Q: The target is the GNAT-family toxin component of a toxin-antitoxin system from Bordetella holmesii, and the binder is a nanobody.
Target sequence: MSTTQTWRIRALSASDLDTHLTALADVLQACVAGGASVNFLLPYSLQSATAFWRDKVRPGLQDGGVYLLAAWRGDTLEGTVQLDLDTPPNQPHRAEIRKLLVHPRARRQGLARALMLEVMVTCSP
Starting binder sequence: QVQLVESGGGLVQAGGSLRLSCAASGFTSSKGYMAWYRQAPGKEREWVAAIYGSGGNTKYADSVKGRFTISRDNAKNTVYLQMNSLKPEDTAVYYCYVLYSGDYWGQGTQVTVSA

Here is the predicted structure of the unmutated complex.
Amino acid sequence: MSTTQTWRIRALSASDLDTHLTALADVLQACVAGGASVNFLLPYSLQSATAFWRDKVRPGLQDGGVYLLAAWRGDTLEGTVQLDLDTPPNQPHRAEIRKLLVHPRARRQGLARALMLEVMVTCSP
Amino acid sequence: QVQLVESGGGLVQAGGSLRLSCAASGFTSSKGYMAWYRQAPGKEREWVAAIYGSGGNTKYADSVKGRFTISRDNAKNTVYLQMNSLKPEDTAVYYCYVLYSGDYWGQGTQVTVSA
């Protein structure tokens, strides 16, 4: 049996986002700095990353238009994925998923696959 | 605390109709994913219908397409399942499901379709 990295994955409410805001900002900033396709200009500050979560994502958590999963290894937040719950049914399944983010320190360890599987279990009607 | 309360189940003859309701409380939402699932005795819970966003986006299982209609009333935070042309194989406990910062299940309402 090989050793497998284990993440705890759960959904975040708006209040959960507030609690984890700094860690979420760290993940986004690290992904942007590493060249992730997220349409942000470099250098991308922690202030800008914090504002993105607070101003763009949080409202969708509150009104139900966004479903946000986060992944922890121990106490360390290492990845996120968002599902757009306001997308028309005729959108491609991939178009319902936004901001699949894996912190560079957790890349190539199966986290992206784990997040995608959780999304598919949750939102596969 | 999110709570889901189903109602509208009962006994009906084949070919008949029922309308299920699921009232959600503990949050106010104009969007989000709401769905109906069902579970017949001795079987796995199966997906029936879903509604996305503010109410214009719906999907149905093949076994119910054309017979069932899902809708929502955002002002009442309620989702409905209109079930027409009911068949004995539609007999099951019907569960409401909501995806909102977590996944929540109702307690279920029994639908029994007699031949």
Structures and binding effects alike are computed, judged at the interface of predicted complexes, and not measured. Tell me if p.Gly32His+p.Gly102Tyr compromises predicted binding. Residue 32 is in the binder's first binding loop, CDR1, and residue 102 is in the third, CDR3.

A: Yes, predicted binding is compromised, so the starting binder remains the best design so far. Both changes replace a glycine, which has no side chain, with a large ring. Neither the start nor this variant settles into a dependable position on the target, so the contacts can't explain the result or divide it between the two changes.

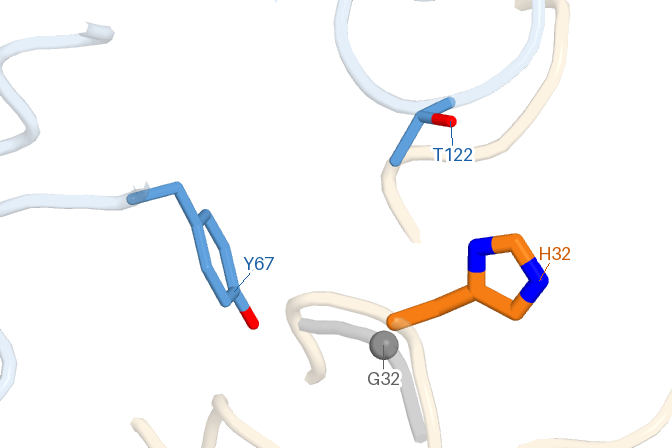
p.Gly32His near the target's Tyr67 and Thr122, with the old side chain in gray, the new one in orange, the target's residues in blue, and the old binder laid onto the new pose. Only one of the repeated predictions is pictured each time, with dashes for its possible hydrogen bonds; the text goes by what most predictions agree on, which may be fewer bonds.

Q: Does p.Asn57Ile+p.Lys59Leu improve binding to the target in the predictions? Both positions are in CDR2, the second binding loop.

A: No, it makes predicted binding worse, and the start stays in place. The pair swaps a polar side chain and a positively charged one for two greasy ones. Once more, neither version has a trustworthy placement, so there are no contacts to compare and the cause stays open.

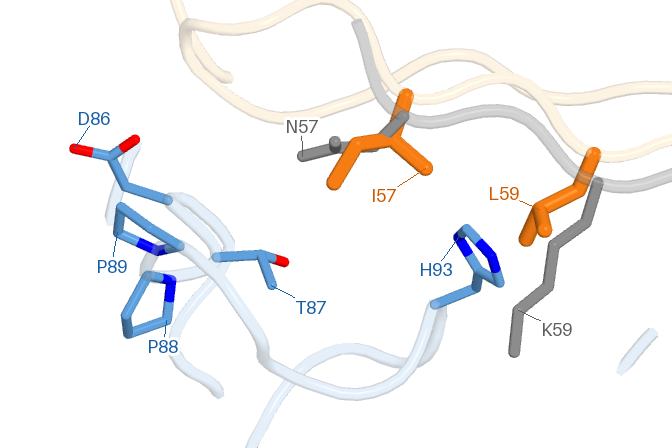
p.Asn57Ile+p.Lys59Leu, with the target's Asp86, Thr87, Pro88, Pro89 and His93.

Q: Would you be able to tell me how predicted binding shifts, if at all, with the p.Thr58Ser+p.Ser101Gly variant? Residue 58 is in CDR2 and residue 101 in CDR3.

A: It shifts upward, and both changes are carried forward in the new best design so far. The complex can now be placed with some trust. Gly101 lies lightly against the target's Ala11, Leu12, Ser13 and Tyr67, while Ser58 holds no lasting contact. Perhaps the smaller residue at 101 helps CDR3 sit close to that surface, but the two changes were never separated.

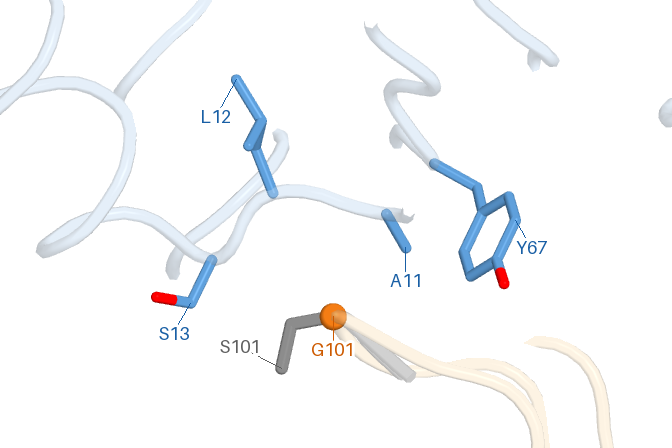
p.Ser101Gly beside the target's Ala11, Leu12, Ser13 and Tyr67.

Q: If the binder carried p.Gly32Val+p.Gly55Phe, would its predicted binding get stronger? In the best design so far, Gly32 in CDR1 lightly meets the target's Asp63 and Gly64, and Gly55 in CDR2 has no lasting contact.

A: No, it would weaken instead, according to the predictions, and neither change is kept. Both add nonpolar bulk where there was none. The variant loses its dependable placement, so the model doesn't show which addition is harder to accommodate.

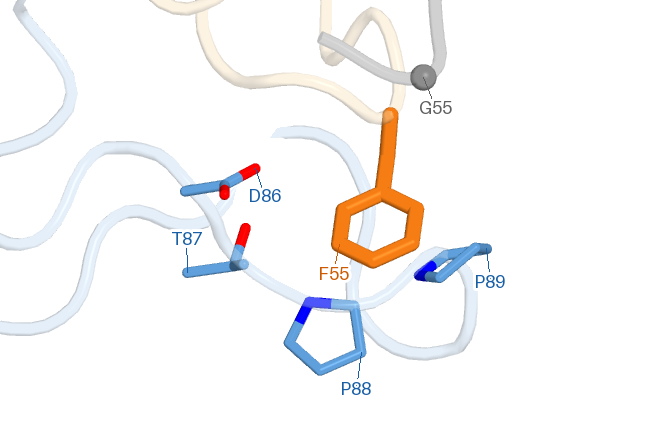
p.Gly55Phe, with the target's Asp86, Thr87, Pro88 and Pro89.

Q: Tell me if p.Gly32Val+p.Lys59Tyr compromises predicted binding. Lys59, in CDR2, lightly meets the target's Pro89.

A: Yes, predicted binding is compromised, and the best design so far is unchanged. The binder settles differently on the target. Val32 keeps the light contact with Asp63 and Gly64, and Tyr59 grazes Thr87, Gln91 and His93. Elsewhere, the binder's Ser29 now rests against Asp63, Trp47 against Pro125, and Gly55 forms a backbone-to-backbone hydrogen bond with Thr87. In exchange, Lys31 loses its backbone-to-backbone hydrogen bond with Asp63 and its contact with Gly65, and Tyr37 leaves Pro125. With gains and losses this mixed, the contacts don't clearly explain the drop.

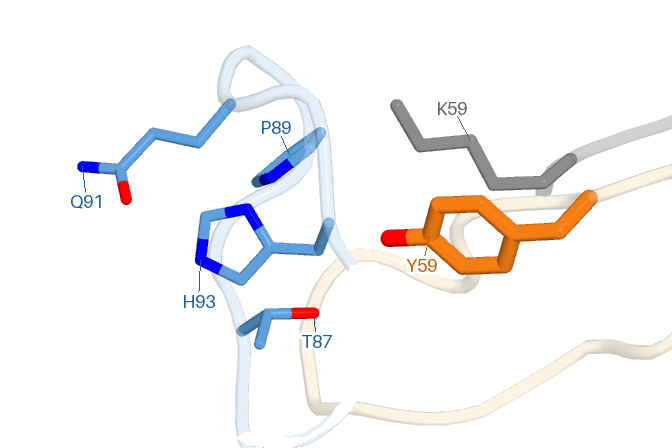
p.Lys59Tyr, with the target's Thr87, Pro89, Gln91 and His93.

Q: Does p.Ser29Ala+p.Tyr33Thr+p.Gly102Asn improve predicted binding to the target? Ser29 and Tyr33 are in CDR1, Gly102 in CDR3.

A: No, it makes predicted binding much worse, and none of the three is kept. In the best design so far, Ser29's side chain hydrogen-bonds to the backbone of the target's Asp63, Tyr33 lies against Leu85, and Gly102 grazes Ala11 and Tyr67. The variant has no reliable placement. Alanine can't make a side-chain hydrogen bond and threonine has no aromatic ring, so either loss may contribute, but the three changes can't be told apart.

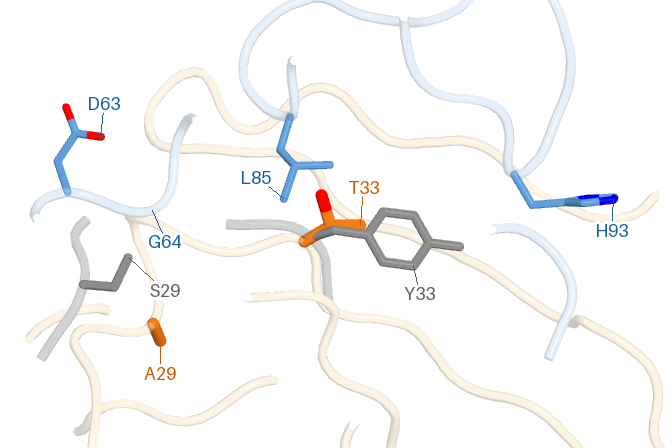
p.Ser29Ala+p.Tyr33Thr, with the target's Asp63, Gly64, Leu85 and His93, the variant laid onto the earlier design's pose.

Q: How does predicted binding shift, if at all, with p.Gly32Val+p.Asp103Val? Asp103 is in CDR3, lightly touching the target's Tyr67.

A: It shifts upward, and both valines join the best design so far. Val32 keeps Gly32's light contact with Asp63 and Gly64, while Val103 touches Thr122 as well as Tyr67. Around them, the binder's Ser29 gains contact with Asp63, Tyr33 with Cys123 and Trp47 with Pro125. Lys31's backbone hydrogen bond with Asp63 is lost, as are Tyr37's contact with Pro125 and Tyr52's with Pro89. One plausible reason is that an uncharged, nonpolar side chain suits the neighborhood of Tyr67 better than a negative charge, though the pair was tested together.

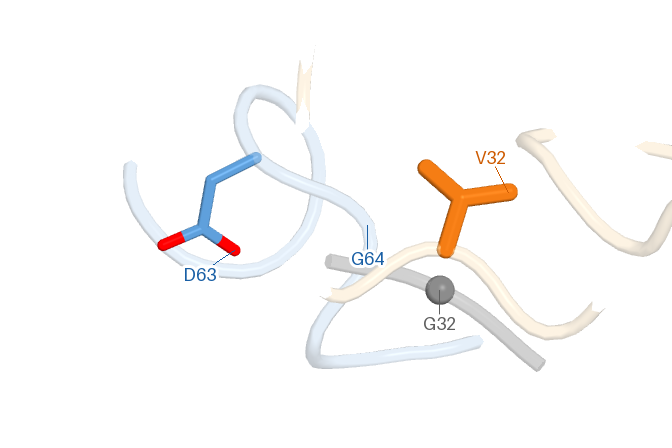
p.Gly32Val beside the target's Asp63 and Gly64.

Q: If the binder carried p.Lys31Asn+p.Val32Gln+p.Lys59Leu, would its predicted binding get stronger? The first two are in CDR1, the third in CDR2.

A: No, it would weaken severely in the predictions, so all three are dropped. Before the changes, Lys31 forms salt bridges with the target's Asp63 and Asp86 and lies against Gly65, Val32 grazes Asp63 and Gly64, and Lys59 rests on His93. Afterwards the placement is unreliable. Asparagine has no charge to offer the two aspartates, which probably matters, but this variant doesn't isolate it.

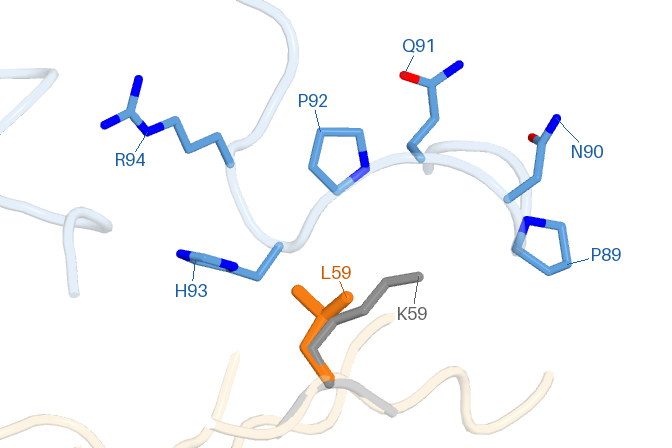
p.Lys59Leu, with the target's Pro89, Asn90, Gln91, Pro92, His93 and Arg94, the variant laid onto the earlier design's pose.

Q: Tell me if p.Tyr97Phe compromises predicted binding. Residue 97 is in CDR3.

A: Yes, predicted binding is compromised, and Tyr97 stays. Its side chain hydrogen-bonds to the backbone of the target's Thr122. Phenylalanine keeps the ring but lacks the hydroxyl, and only a light contact with Thr122 remains. As this is the only change, the lost hydrogen bond is the likely reason.

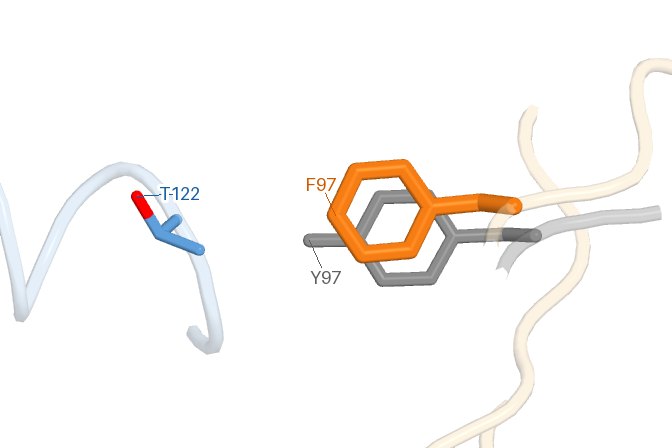
p.Tyr97Phe beside the target's Thr122.

Q: Does p.Gly53Ser+p.Asn57Trp+p.Leu99Phe improve predicted binding to the target? Residues 53 and 57 are in CDR2, and 99 is in CDR3.

A: No, it makes predicted binding far worse, and the best design so far stands. There, Gly53 lightly meets the target's Leu85 and Asp86, Asn57 rests against Pro89, and Leu99 lies against Tyr67 and Thr122. Every replacement is larger, so crowding is a possible cause. The variant can't be placed reliably, though, and no single change can be blamed.

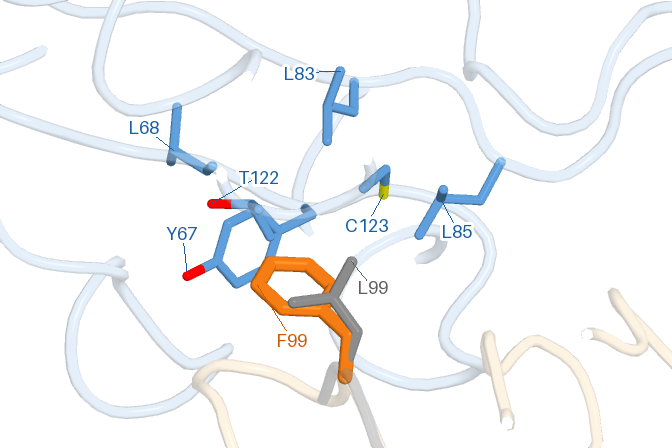
p.Leu99Phe, with the target's Tyr67, Leu68, Leu83, Leu85, Thr122 and Cys123, the variant laid onto the earlier design's pose.

Q: How does predicted binding shift, if at all, with p.Gly53Pro+p.Ser54Tyr+p.Gly102Ala? The first two are in CDR2, the last in CDR3.

A: It shifts sharply downward, and none of the changes is kept. Ser54 holds the target's Asp86 through hydrogen bonds from both its backbone and its side chain, while Gly53 grazes Leu85 and Asp86, and Gly102 grazes Ala11 and Tyr67. No dependable placement survives. Tyrosine's much greater size may disturb the small serine's hold on Asp86, but the other two changes could be equally responsible.

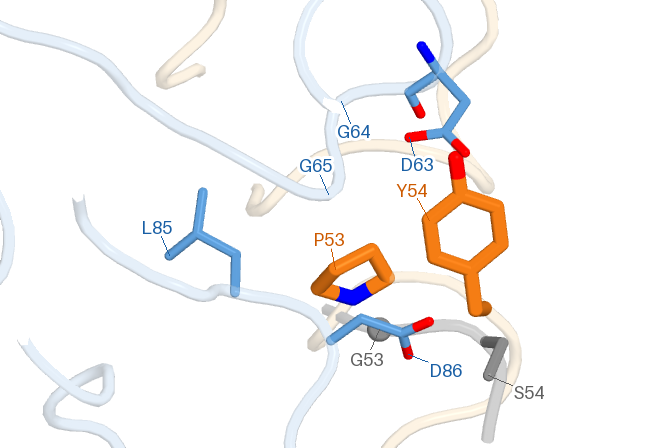
p.Gly53Pro+p.Ser54Tyr, with the target's Asp63, Gly64, Gly65, Leu85 and Asp86, the variant laid onto the earlier design's pose.

Q: If the binder carried p.Lys31Gly alone, in CDR1, would its predicted binding get stronger?

A: No, it would weaken greatly in the predictions, so Lys31 remains. Glycine removes the whole side chain, and with it the salt bridges to the target's Asp63 and Asp86 and the contact with Gly65. The binder's placement becomes unreliable. With only one change made, losing the positive charge between two negative residues is a likely reason.

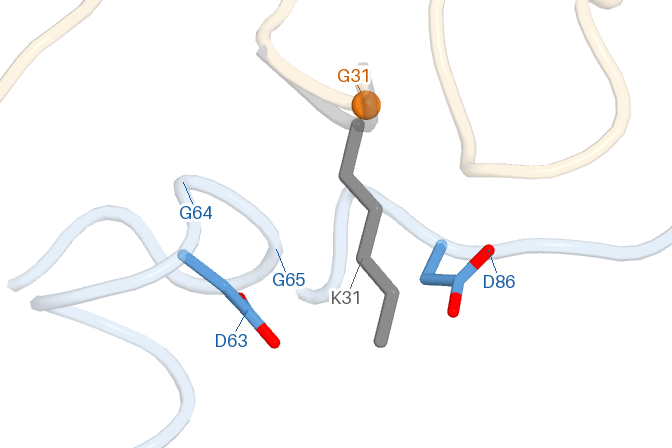
p.Lys31Gly, with the target's Asp63, Gly64, Gly65 and Asp86, the variant laid onto the earlier design's pose.

Q: Tell me if p.Val32Asp compromises predicted binding. Val32 is the CDR1 residue lightly touching the target's Asp63 and Gly64.

A: Yes, predicted binding is badly compromised, and Val32 is retained. The variant has no trustworthy placement. Aspartate puts a negative charge where the target already has one, at Asp63, so repulsion is a reasonable inference.

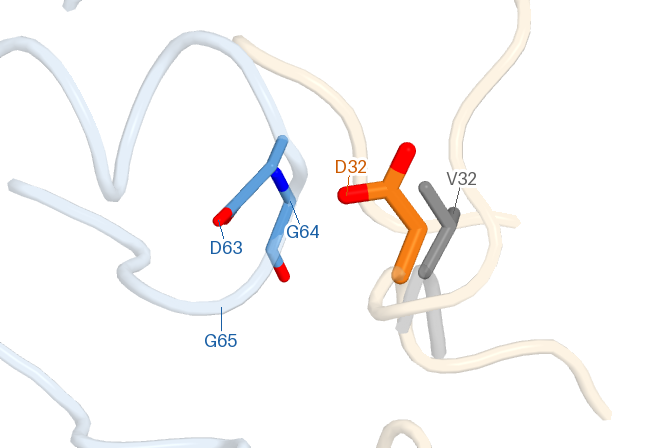
p.Val32Asp, with the target's Asp63, Gly64 and Gly65, the variant laid onto the earlier design's pose.

Q: Does p.Ser29Asp, also in CDR1, improve predicted binding to the target?

A: No, it makes predicted binding far worse, and Ser29 stays. The serine lies against the target's Asp63 and its side chain hydrogen-bonds to that residue's backbone. With aspartate, the placement is no longer dependable. Here too, the likely problem is a negative charge brought up to Asp63.

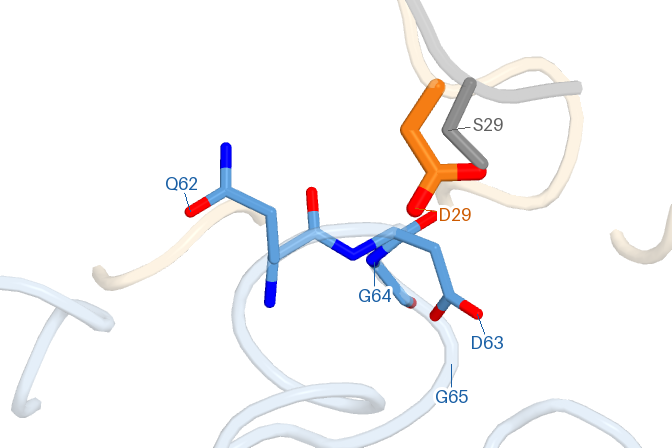
p.Ser29Asp, with the target's Gln62, Asp63, Gly64 and Gly65, the variant laid onto the earlier design's pose.

Q: How does predicted binding shift, if at all, with p.Lys59Tyr alone, now that Val32 and Val103 are in place? Lys59 rests against the target's His93.

A: It shifts upward, and Tyr59 enters the best design so far. Its side chain hydrogen-bonds to the backbone of His93, and it lies against both His93 and Pro125. Nearby, the binder's Tyr33 and Trp47 each gain a hydrogen bond to the backbone of Ser124, and Tyr33 also rests against that residue. An aromatic ring with a hydroxyl probably suits this mixed surface. The same change accompanied a loss earlier, when residue 103 was still aspartate, so its value seems to depend on its surroundings.

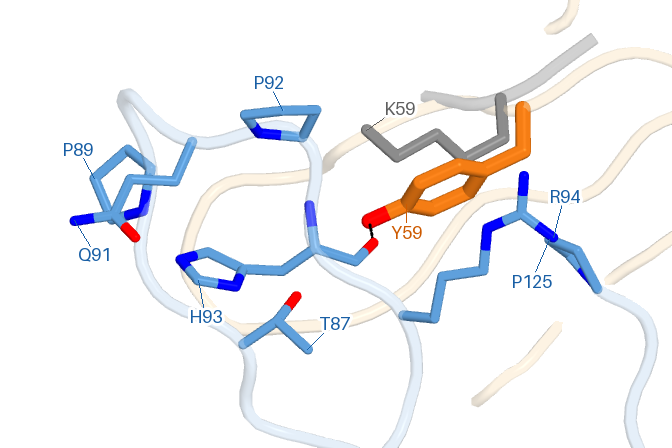
p.Lys59Tyr, with the target's Thr87, Pro89, Gln91, Pro92, His93, Arg94 and Pro125.

Q: If the binder carried p.Ser29Thr+p.Gly55Phe+p.Asn57Ser, would its predicted binding get stronger? Residue 29 is in CDR1, the others in CDR2.

A: Yes, it would get stronger in the predictions, and all three are carried forward. Phe55 now lies against the target's Pro89, where Gly55 only grazed Pro89 and Thr87. Ser57 gives up Asn57's hydrogen bond to Thr87 and rests on His93. Thr29 loses Ser29's hold on Asp63, while Val32 sits more firmly against Gly64. The new ring against Pro89 may outweigh the lost hydrogen bonds, but the changes were not tested apart.

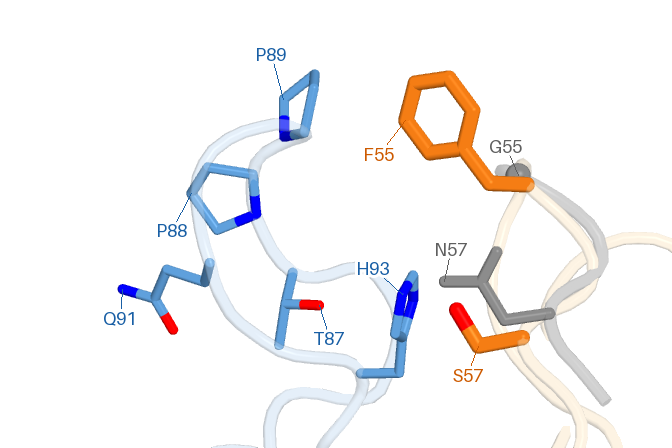
p.Gly55Phe+p.Asn57Ser, with the target's Thr87, Pro88, Pro89, Gln91 and His93.

Q: Tell me if p.Gly53Tyr+p.Tyr59Asn compromises predicted binding. Both are in CDR2.

A: Yes, predicted binding is severely compromised, and neither change is kept. Gly53 shares a backbone-to-backbone hydrogen bond with the target's Leu85, and Tyr59 hydrogen-bonds to the backbone of His93 while lying against Pro125. The variant has no reliable placement. Asparagine lacks the ring that covers Pro125, and Tyr53 adds bulk at a close contact, so either could be at fault.

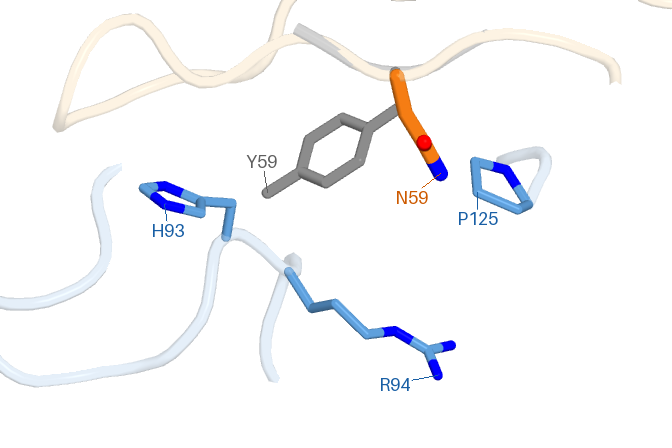
p.Tyr59Asn, with the target's His93, Arg94 and Pro125, the variant laid onto the earlier design's pose.

Q: Which design finishes as the best, and how does it differ from the start?

A: It is the one that took in p.Ser29Thr+p.Gly55Phe+p.Asn57Ser, on top of p.Gly32Val, p.Thr58Ser, p.Lys59Tyr, p.Ser101Gly and p.Asp103Val. Its predicted binding is far stronger than the start's, and its modelled placement is dependable.
Final binder sequence: QVQLVESGGGLVQAGGSLRLSCAASGFTTSKVYMAWYRQAPGKEREWVAAIYGSFGSSYYADSVKGRFTISRDNAKNTVYLQMNSLKPEDTAVYYCYVLYGGVYWGQGTQVTVSA

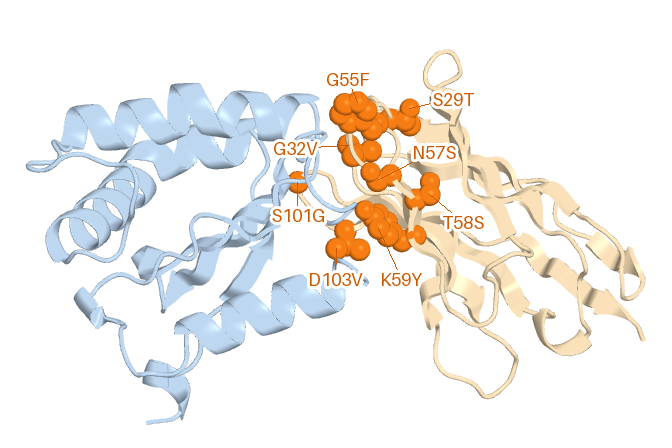
The whole final complex, with the target in pale blue, the binder in pale orange, and the side chains that differ from the start as orange spheres.

Q: What does this target want from a binder?

A: The predictions favor a positive charge at 31, where Lys31 reaches the target's Asp63 and Asp86; removing it alone is very costly. They disfavor negative charge nearby, since aspartate at 29 or 32 does great harm by itself. Valine at 32 is compatible with the best design, but its own contribution is unproven.

In CDR3, they favor tyrosine at 97, whose hydroxyl reaches Thr122's backbone. Leu99 covers Tyr67, Thr122 and Cys123, and its one replacement, phenylalanine, failed in company. Val103 arrived with a gain shared with Val32.

In CDR2, tyrosine at 59 is favored once Val32 and Val103 are present. Phe55 against Pro89 and Ser57 against His93 look useful as part of a set, although Phe55 had earlier appeared in a losing pair. Small residues seem safest at 53 and 54, beside Leu85 and Asp86: every larger replacement there came with a heavy predicted loss, though never alone. Gly102 likewise has no successful substitute, again only in combinations.

Tyr33, Trp47, Tyr52 and Tyr100 supply further rings and hydrogen bonds, including Tyr52's to the backbone of Ala95 and Tyr100's to that of Gln62. Only Tyr33 was ever changed, within a losing trio, so keeping all four is a cautious choice and not a tested rule.